Student: Which surface does this minibinder cover on its target, the head-tail adaptor protein from Micrococcaceae?

The target sequence is: MTDALHQVMVTAHVPTGATTPAPDGTPTKTRTRIDWGPCNFQPASSTEDRAGKHTVTGEYFISGPLDPRITAGSIITVAGNTYKVKAEPKHFASGILDHTEVNLLQQKG

The starting binder, of 91 residues, is: SPPVLSRRAYPYIFFIVKRALSPLKSKEEQVEFLEEVLEELLSMGKDGSREEKRDALRLMRRIRRYVRRNAPENRELRRIIRRYIRKLRRQ

Predicted structure:
């Protein structure tokens, strides 16, 4: 039974394009919160590379409705866990199969 | 250039297919909707690598299995899926 993995609502914190100074004056990107879903959330890989390449535990993949606001600078929250977008998301805007695919790296709390 | 469909997105694609086969749709509406899905899968397989073509064929075959189980009364669905599988294999 995998139905719970196929219809999860998530929160995406997407960049606005603006910055705000941190207390030390460093520019920080501002983000706005959007709801995204229903999504399919799954491990990106269940098998470590046998060639000894470093494998980062906590890599995930999520796909959901087409939403081009979700970019490489976005942060995704799934079931209380926070994930950084690992690479540029794929946005399929070709028609009936429109969707967004995102590779995720879980952040330590 | 168009993005390449990930195999990991197949569960979401299948979610779209399930909506195409809603019992609230007429048989003709089901065929039209599914044909649109198959056209996009065909395009993705034609434009992709050998692996992506193989993956699109696998998805079409899974859709065919689903249709047999969940909409057996609409025989045209199975016919169009077989036609699209043949089209993609010939690419």
């Amino acid at each position: 039974m995998t139905d719970a993995l196929h219809q999860v609502m998530v929160t995406a914190h997407v960049p606005t394009g603006a910055t705000t100074p941190a207390p030390d004056g460093t520019p920080t990107k501002t983000r706005t919160r959007i709801d995204w879903g229903p999504c399919n959330f799954q491990p990106a890989s269940s098998t470590e590379d046998r060639a000894g390449k470093h494998t980062v535990t906590g890599e995930y993949f999520i796909s959901g409705p087409l939403d081009p606001r979700i970019t490489a600078g976005s942060i995704i929250t799934v079931a209380g866990n926070t994930y950084k977008v690992k690479a540029e998301p794929k946005h399929f805007a070709s028609g009936i199969l429109d969707h967004t695919e995102v590779n995720l790296l879980q952040q330590k709390g | 250039s168009p993005p390449v469909l990930s195999r990991r997105a197949y569960p979401y694609i299948f979610f779209i297919v399930k909506r195409a086969l809603s019992p609230l749709k007429s048989k003709e509406e089901q065929v039209e909707f599914l044909e649109e899905v198959l056209e996009e899968l065909l395009s993705m397989g034609k434009d992709g690598s050998r692996e992506e073509k193989r993956d699109a064929l696998r998805l079409m075959r899974r859709i065919r299995r689903y249709v047999r189980r969940n909409a057996p009364e609409n025989r045209e669905l199975r016919r169009i899926i077989r036609r699209y599988i043949r089209k993609l294999r010939r690419q």

Tutor: Its opening loop and first helix cover the target strands carrying F61, K90, F92 and E101, while its second helix meets the target loop from S94 to L97. All structures and binding outcomes here are computed predictions, not measurements.

Student: Binder A9, in the first helix, rests against target F61 and E101. How does A9H look for binding?

Tutor: Poor; predicted binding deteriorates sharply, and no reliable complex emerges. A histidine ring may not fit where a methyl group sits.

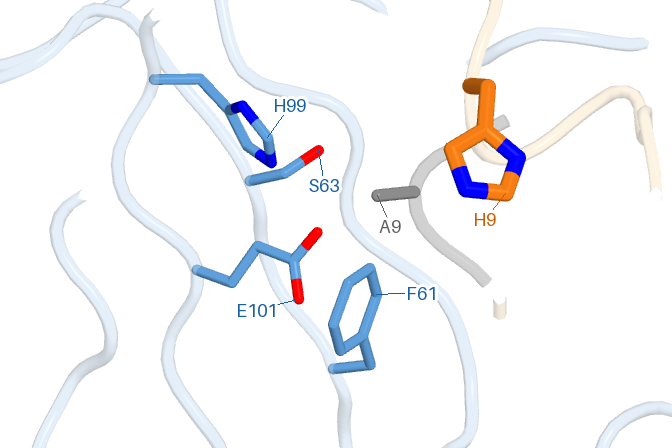
A9H near target F61, H99 and E101, with the old side chain gray, the new one orange and target residues blue. Each close-up shows one of several predicted models, with close polar atoms joined by dashes; a bond that most other predictions lack is treated as absent in the text.

Student: Binder S6, in the opening loop, touches target F61 and hydrogen-bonds to K90 and E101. Binder E40, in the second helix, hydrogen-bonds to target S94 and the backbone of G95, I96 and L97. Should S6Y with E40Y be considered a gain-of-binding mutant?

Tutor: No, it is predicted to lose heavily, with no dependable placement. Tyrosine probably cannot hold that backbone as a carboxylate does, though either change could be responsible.

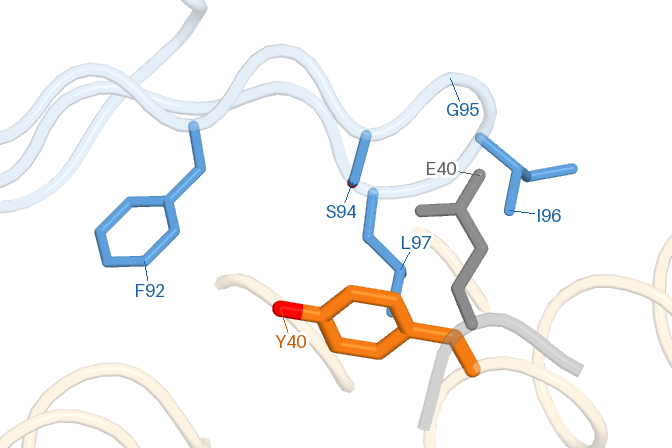
E40Y beside target S94, G95, I96 and L97.

Student: In the first helix, R8 lies against target F61 and hydrogen-bonds to Q42 and A44, while I16 touches target L97. Is R8F with I16W likely to strengthen binding?

Tutor: No, it is expected to weaken it greatly, leaving the contacts uncertain. Lost polar bonding or crowding by either ring could contribute.

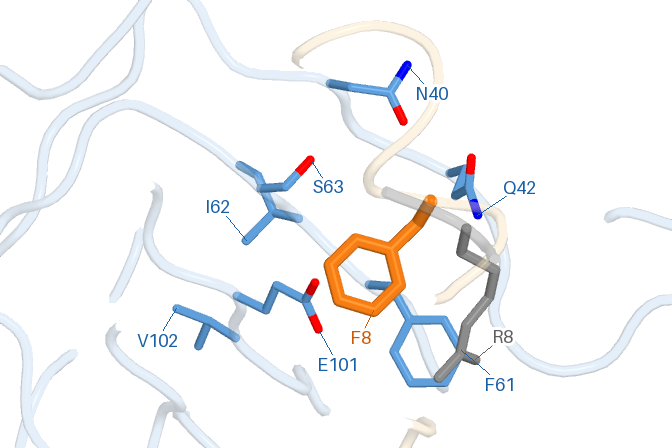
R8F near target N40, Q42 and F61.

Student: P3, in the binder's opening loop, leans on target K90 and F92. How does P3Q look?

Tutor: Unremarkable, with predicted binding about unchanged, so the start remains the best design so far. Glutamine only grazes those partners, and binder S6 loses its side-chain hydrogen bonds to target K90 and E101, suggesting that these are dispensable.

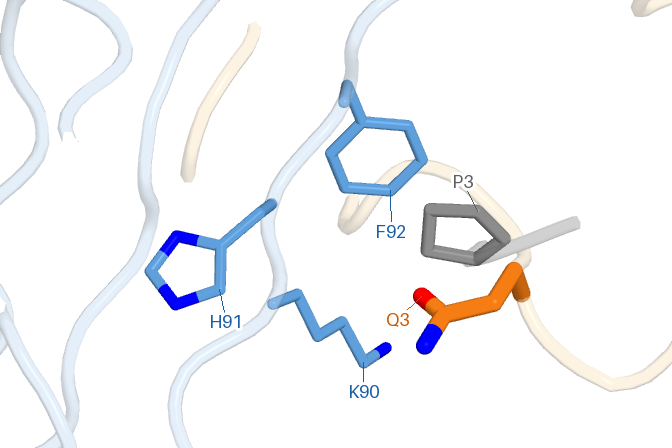
P3Q beside target K90, H91 and F92.

Student: Back at A9, against target F61 and E101, should A9W be considered a gain?

Tutor: No, modelled binding falls steeply, and the binder has no clear position. As with histidine, bulk is the likely problem.

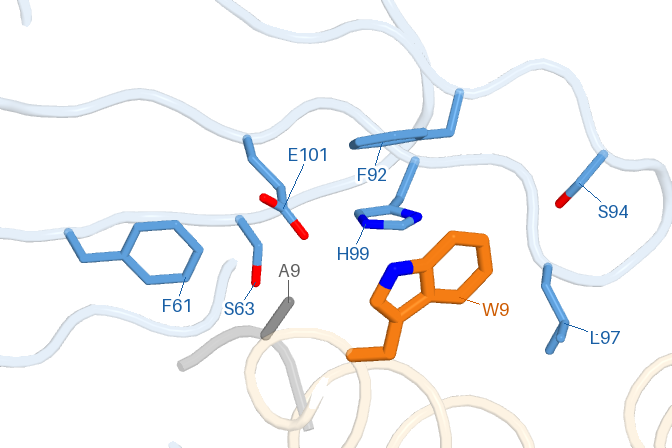
A9W among target F61, F92, H99 and E101.

Student: Is S6G with E40F likely to strengthen binding? These replace the serine bonded to target K90 and E101 and the glutamate bonded to the target's S94 loop.

Tutor: No, the prediction is weaker binding, without a trustworthy arrangement. Glycine may loosen the binder's loop, and phenylalanine cannot replace glutamate's hydrogen bonds, but the effects cannot be separated.

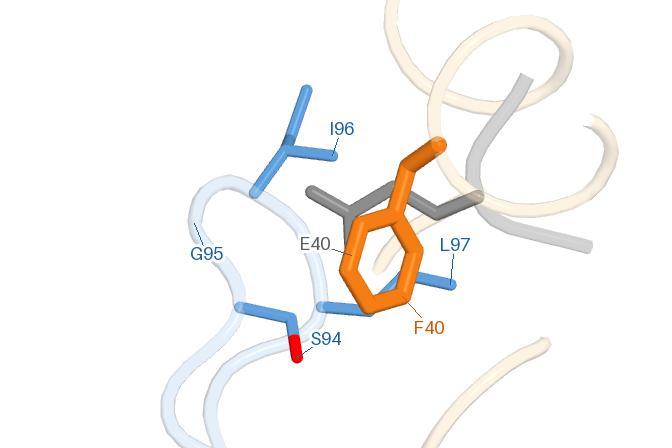
E40F beside target S94, G95, I96 and L97.

Student: I13, in the first helix, touches target L97. How does I13K look?

Tutor: Poor; computed binding deteriorates, and the new contacts are unclear. Placing a charge beside that leucine is probably costly.

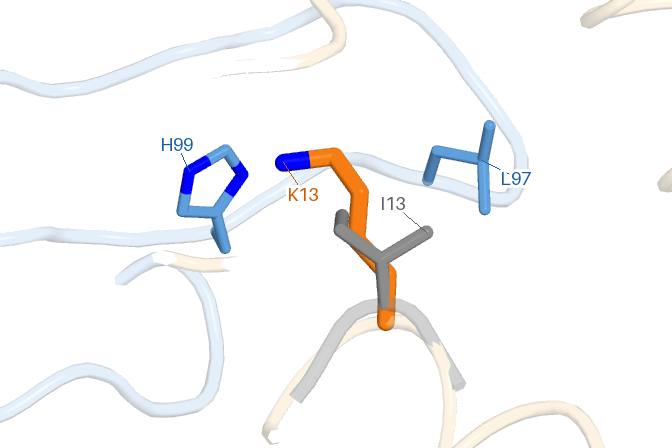
I13K near target L97 and H99.

Student: Should A9Y, replacing the alanine against target F61 and E101, count as a gain?

Tutor: No, a large loss is predicted, with no settled binding mode. Histidine, tryptophan and tyrosine together suggest there is too little room for a ring.

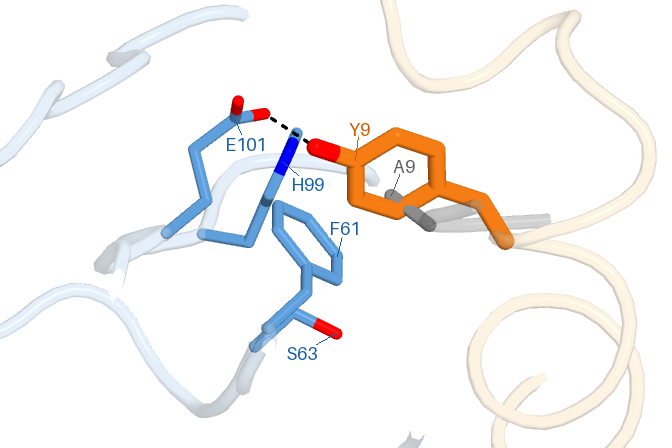
A9Y near target F61, S63, H99 and E101.

Student: Binder R8 contacts target Q42, A44 and F61, and F15, further along the helix, touches target P38. Is R8K with F15W likely to strengthen binding?

Tutor: Yes, predicted binding improves, and this becomes the best design so far. Lysine keeps target A44 and F61 but loses arginine's hydrogen bonds, and binder S6 loses its side-chain bonds. Tryptophan spreads across target H6, Q7, P38, C39 and N40. That broader packing may explain the gain, although neither change appears alone.

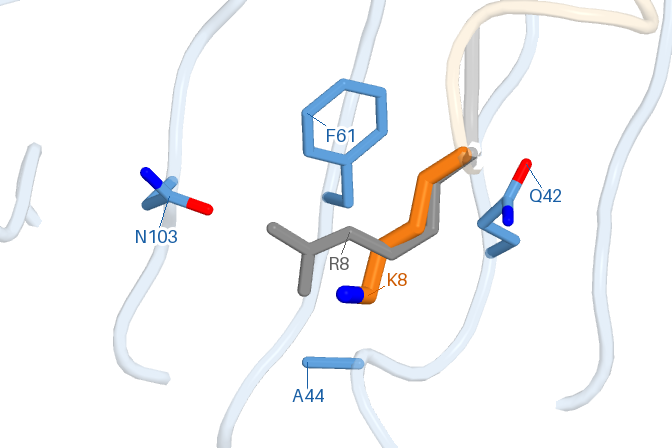
R8K beside target Q42, A44 and F61.

Student: In that design, the backbone of loop residue V4 hydrogen-bonds to target K90, and I13 touches target L97. How does adding V4A with I13M look?

Tutor: Poor; modelled binding deteriorates. Alanine merely brushes target K90 and F92, and methionine meets target H99 instead of L97. Binder P11 gains packing and a backbone bond to target N40, but S6 loses target F61 and its backbone bond to E101. Either change might be shifting the opening loop.

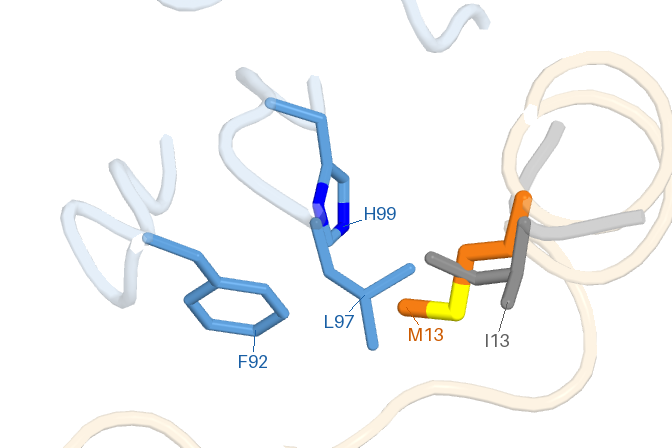
I13M near target F92, L97 and H99.

Student: V37, in the second helix, sits against target I96 and L97. Should V37I be considered a gain?

Tutor: Yes, it gains predicted binding and joins R8K and F15W in the best design so far. Its partners stay the same, so the contacts alone don't explain this; the extra carbon may fill space between these nonpolar side chains.

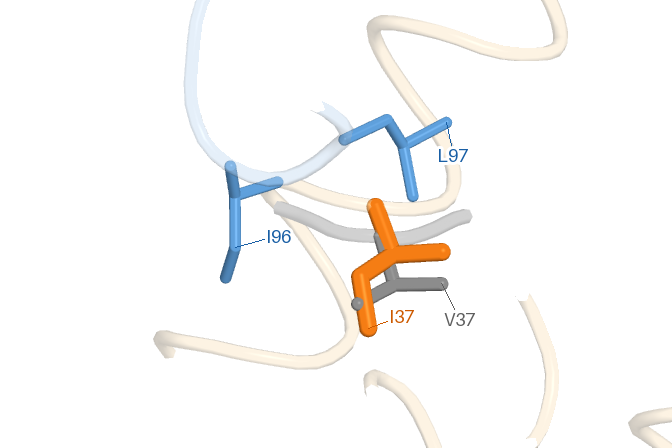
V37I beside target I96 and L97.

Student: A9 meets target F61 and E101, and L41, in the second helix, meets target L97. Is A9N with L41Y likely to strengthen binding?

Tutor: No, much weaker binding is expected, with no credible fit. Asparagine may be too large for position 9, or tyrosine may crowd target L97.

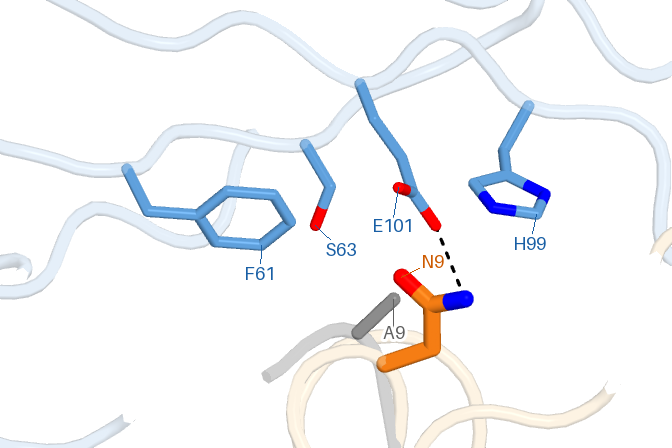
A9N near target F61, S63, H99 and E101.

Student: How does I13L look, given isoleucine's contact with target L97?

Tutor: Unremarkable, with computed binding about the same, so it isn't kept. Leucine retains target L97 and adds H99, while binder P11 gains a backbone bond to target N40 and Y12 reaches target P65. Preserving nonpolar contact with L97 may be what makes it tolerable.

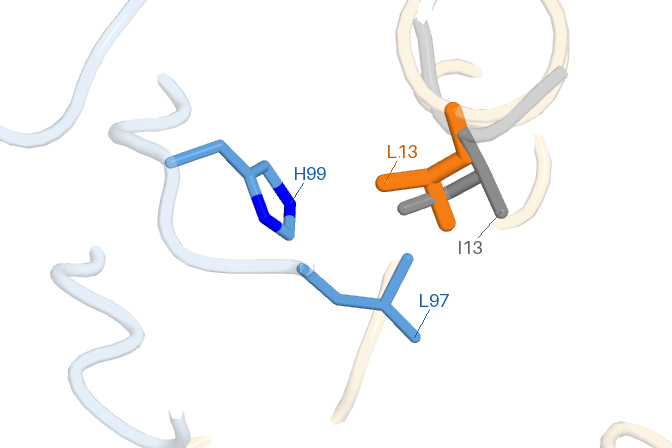
I13L beside target L97 and H99.

Student: Binder I13 and I16 both touch target L97. Should I13L with I16Q count as a gain?

Tutor: No, predicted binding drops sharply. Leucine again touches target L97 and H99, but glutamine scarcely reaches target I96 and L97, and binder E40 loses its bond to target G95. Since I13L alone is neutral, I16Q is the likely cause, presumably by putting a polar group into a hydrophobic cluster.

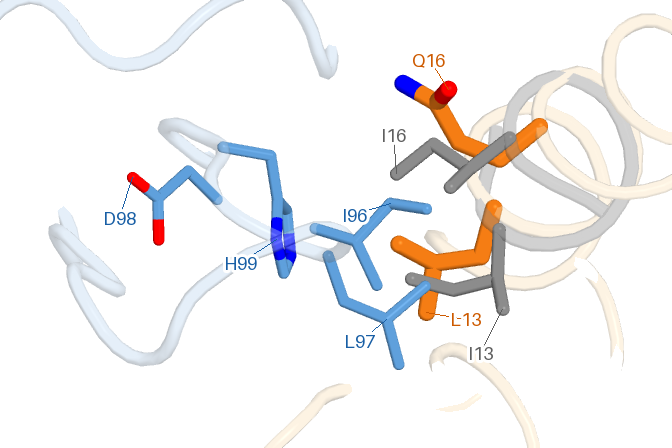
I13L and I16Q near target I96, L97 and H99.

Student: P11, in the first helix, now only skims target N40 and Q42. Is P11E likely to strengthen binding?

Tutor: No, it is predicted to be roughly neutral and isn't carried forward. Glutamate just grazes target N40, while binder W15 regains target H6, C39 and N40, contacts absent from the best design so far. Position 11 may be too peripheral to matter much.

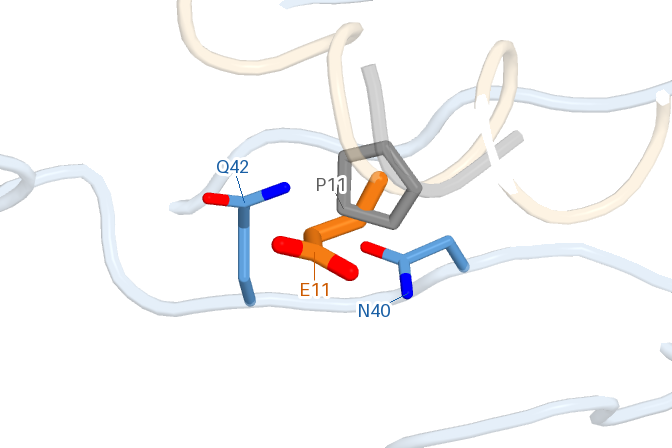
P11E beside target N40 and Q42.

Student: S6 touches target F61 and bonds through its backbone to E101, while Y12, in the first helix, covers target S63, G64 and H99. How does S6Y with Y12P look?

Tutor: Poor; modelled binding deteriorates greatly, and the binder cannot be placed reliably. Proline removes an aromatic surface and may distort the helix, while tyrosine may crowd position 6.

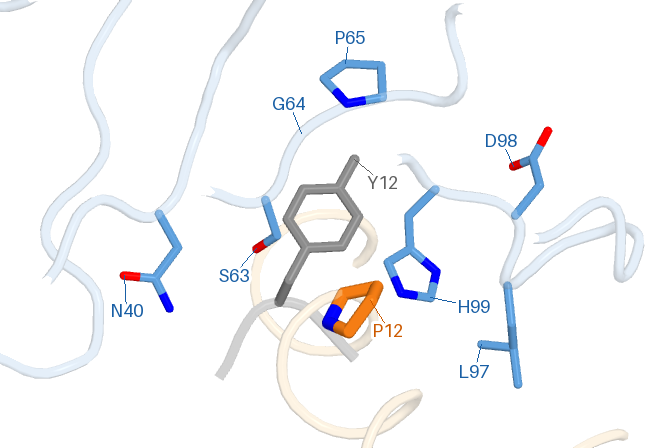
Y12P near target S63, G64, P65 and H99.

Student: Which design comes out best overall?

Tutor: The one carrying R8K, F15W and V37I, with a confidently modelled interface and far better predicted binding than the start: SPPVLSRKAYPYIFWIVKRALSPLKSKEEQVEFLEEILEELLSMGKDGSREEKRDALRLMRRIRRYVRRNAPENRELRRIIRRYIRKLRRQ

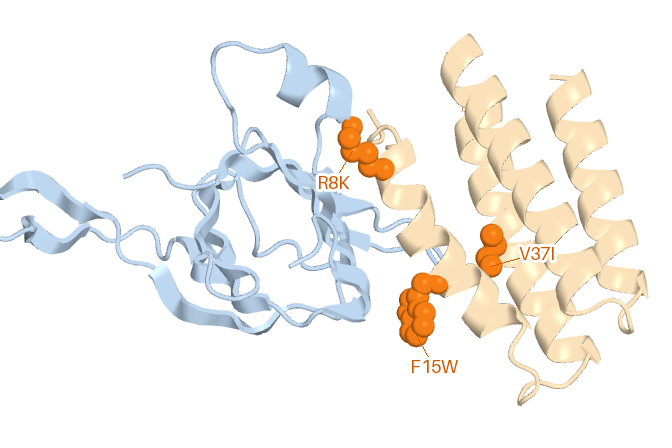
The whole final complex, with the target pale blue, the binder pale orange and the side chains changed by R8K, F15W and V37I as orange spheres.

Student: So what does this target want from a binder?

Tutor: The predictions favor a hydrophobic cradle for target I96 and L97, built from binder I13, I16, F33, I37 and L41, with E40 hydrogen-bonding to that same loop. Isoleucine outdoes valine at 37, and leucine is tolerated at 13.

Over the strands, they favor a small alanine at binder position 9, backbone bonds from V4 and S6 to target K90 and E101, and K8 together with W15. In the final model, K8 touches target A44 and F61, W15 rests on target Q7, and Y12 covers target S63, G64 and H99. Binder positions 3 and 11 appear more forgiving.

They argue against rings at position 9 and against charged or polar side chains in the cradle, such as K13 or Q16. Replacing binder S6, Y12, E40 or L41 also looks risky, though that evidence comes only from paired changes.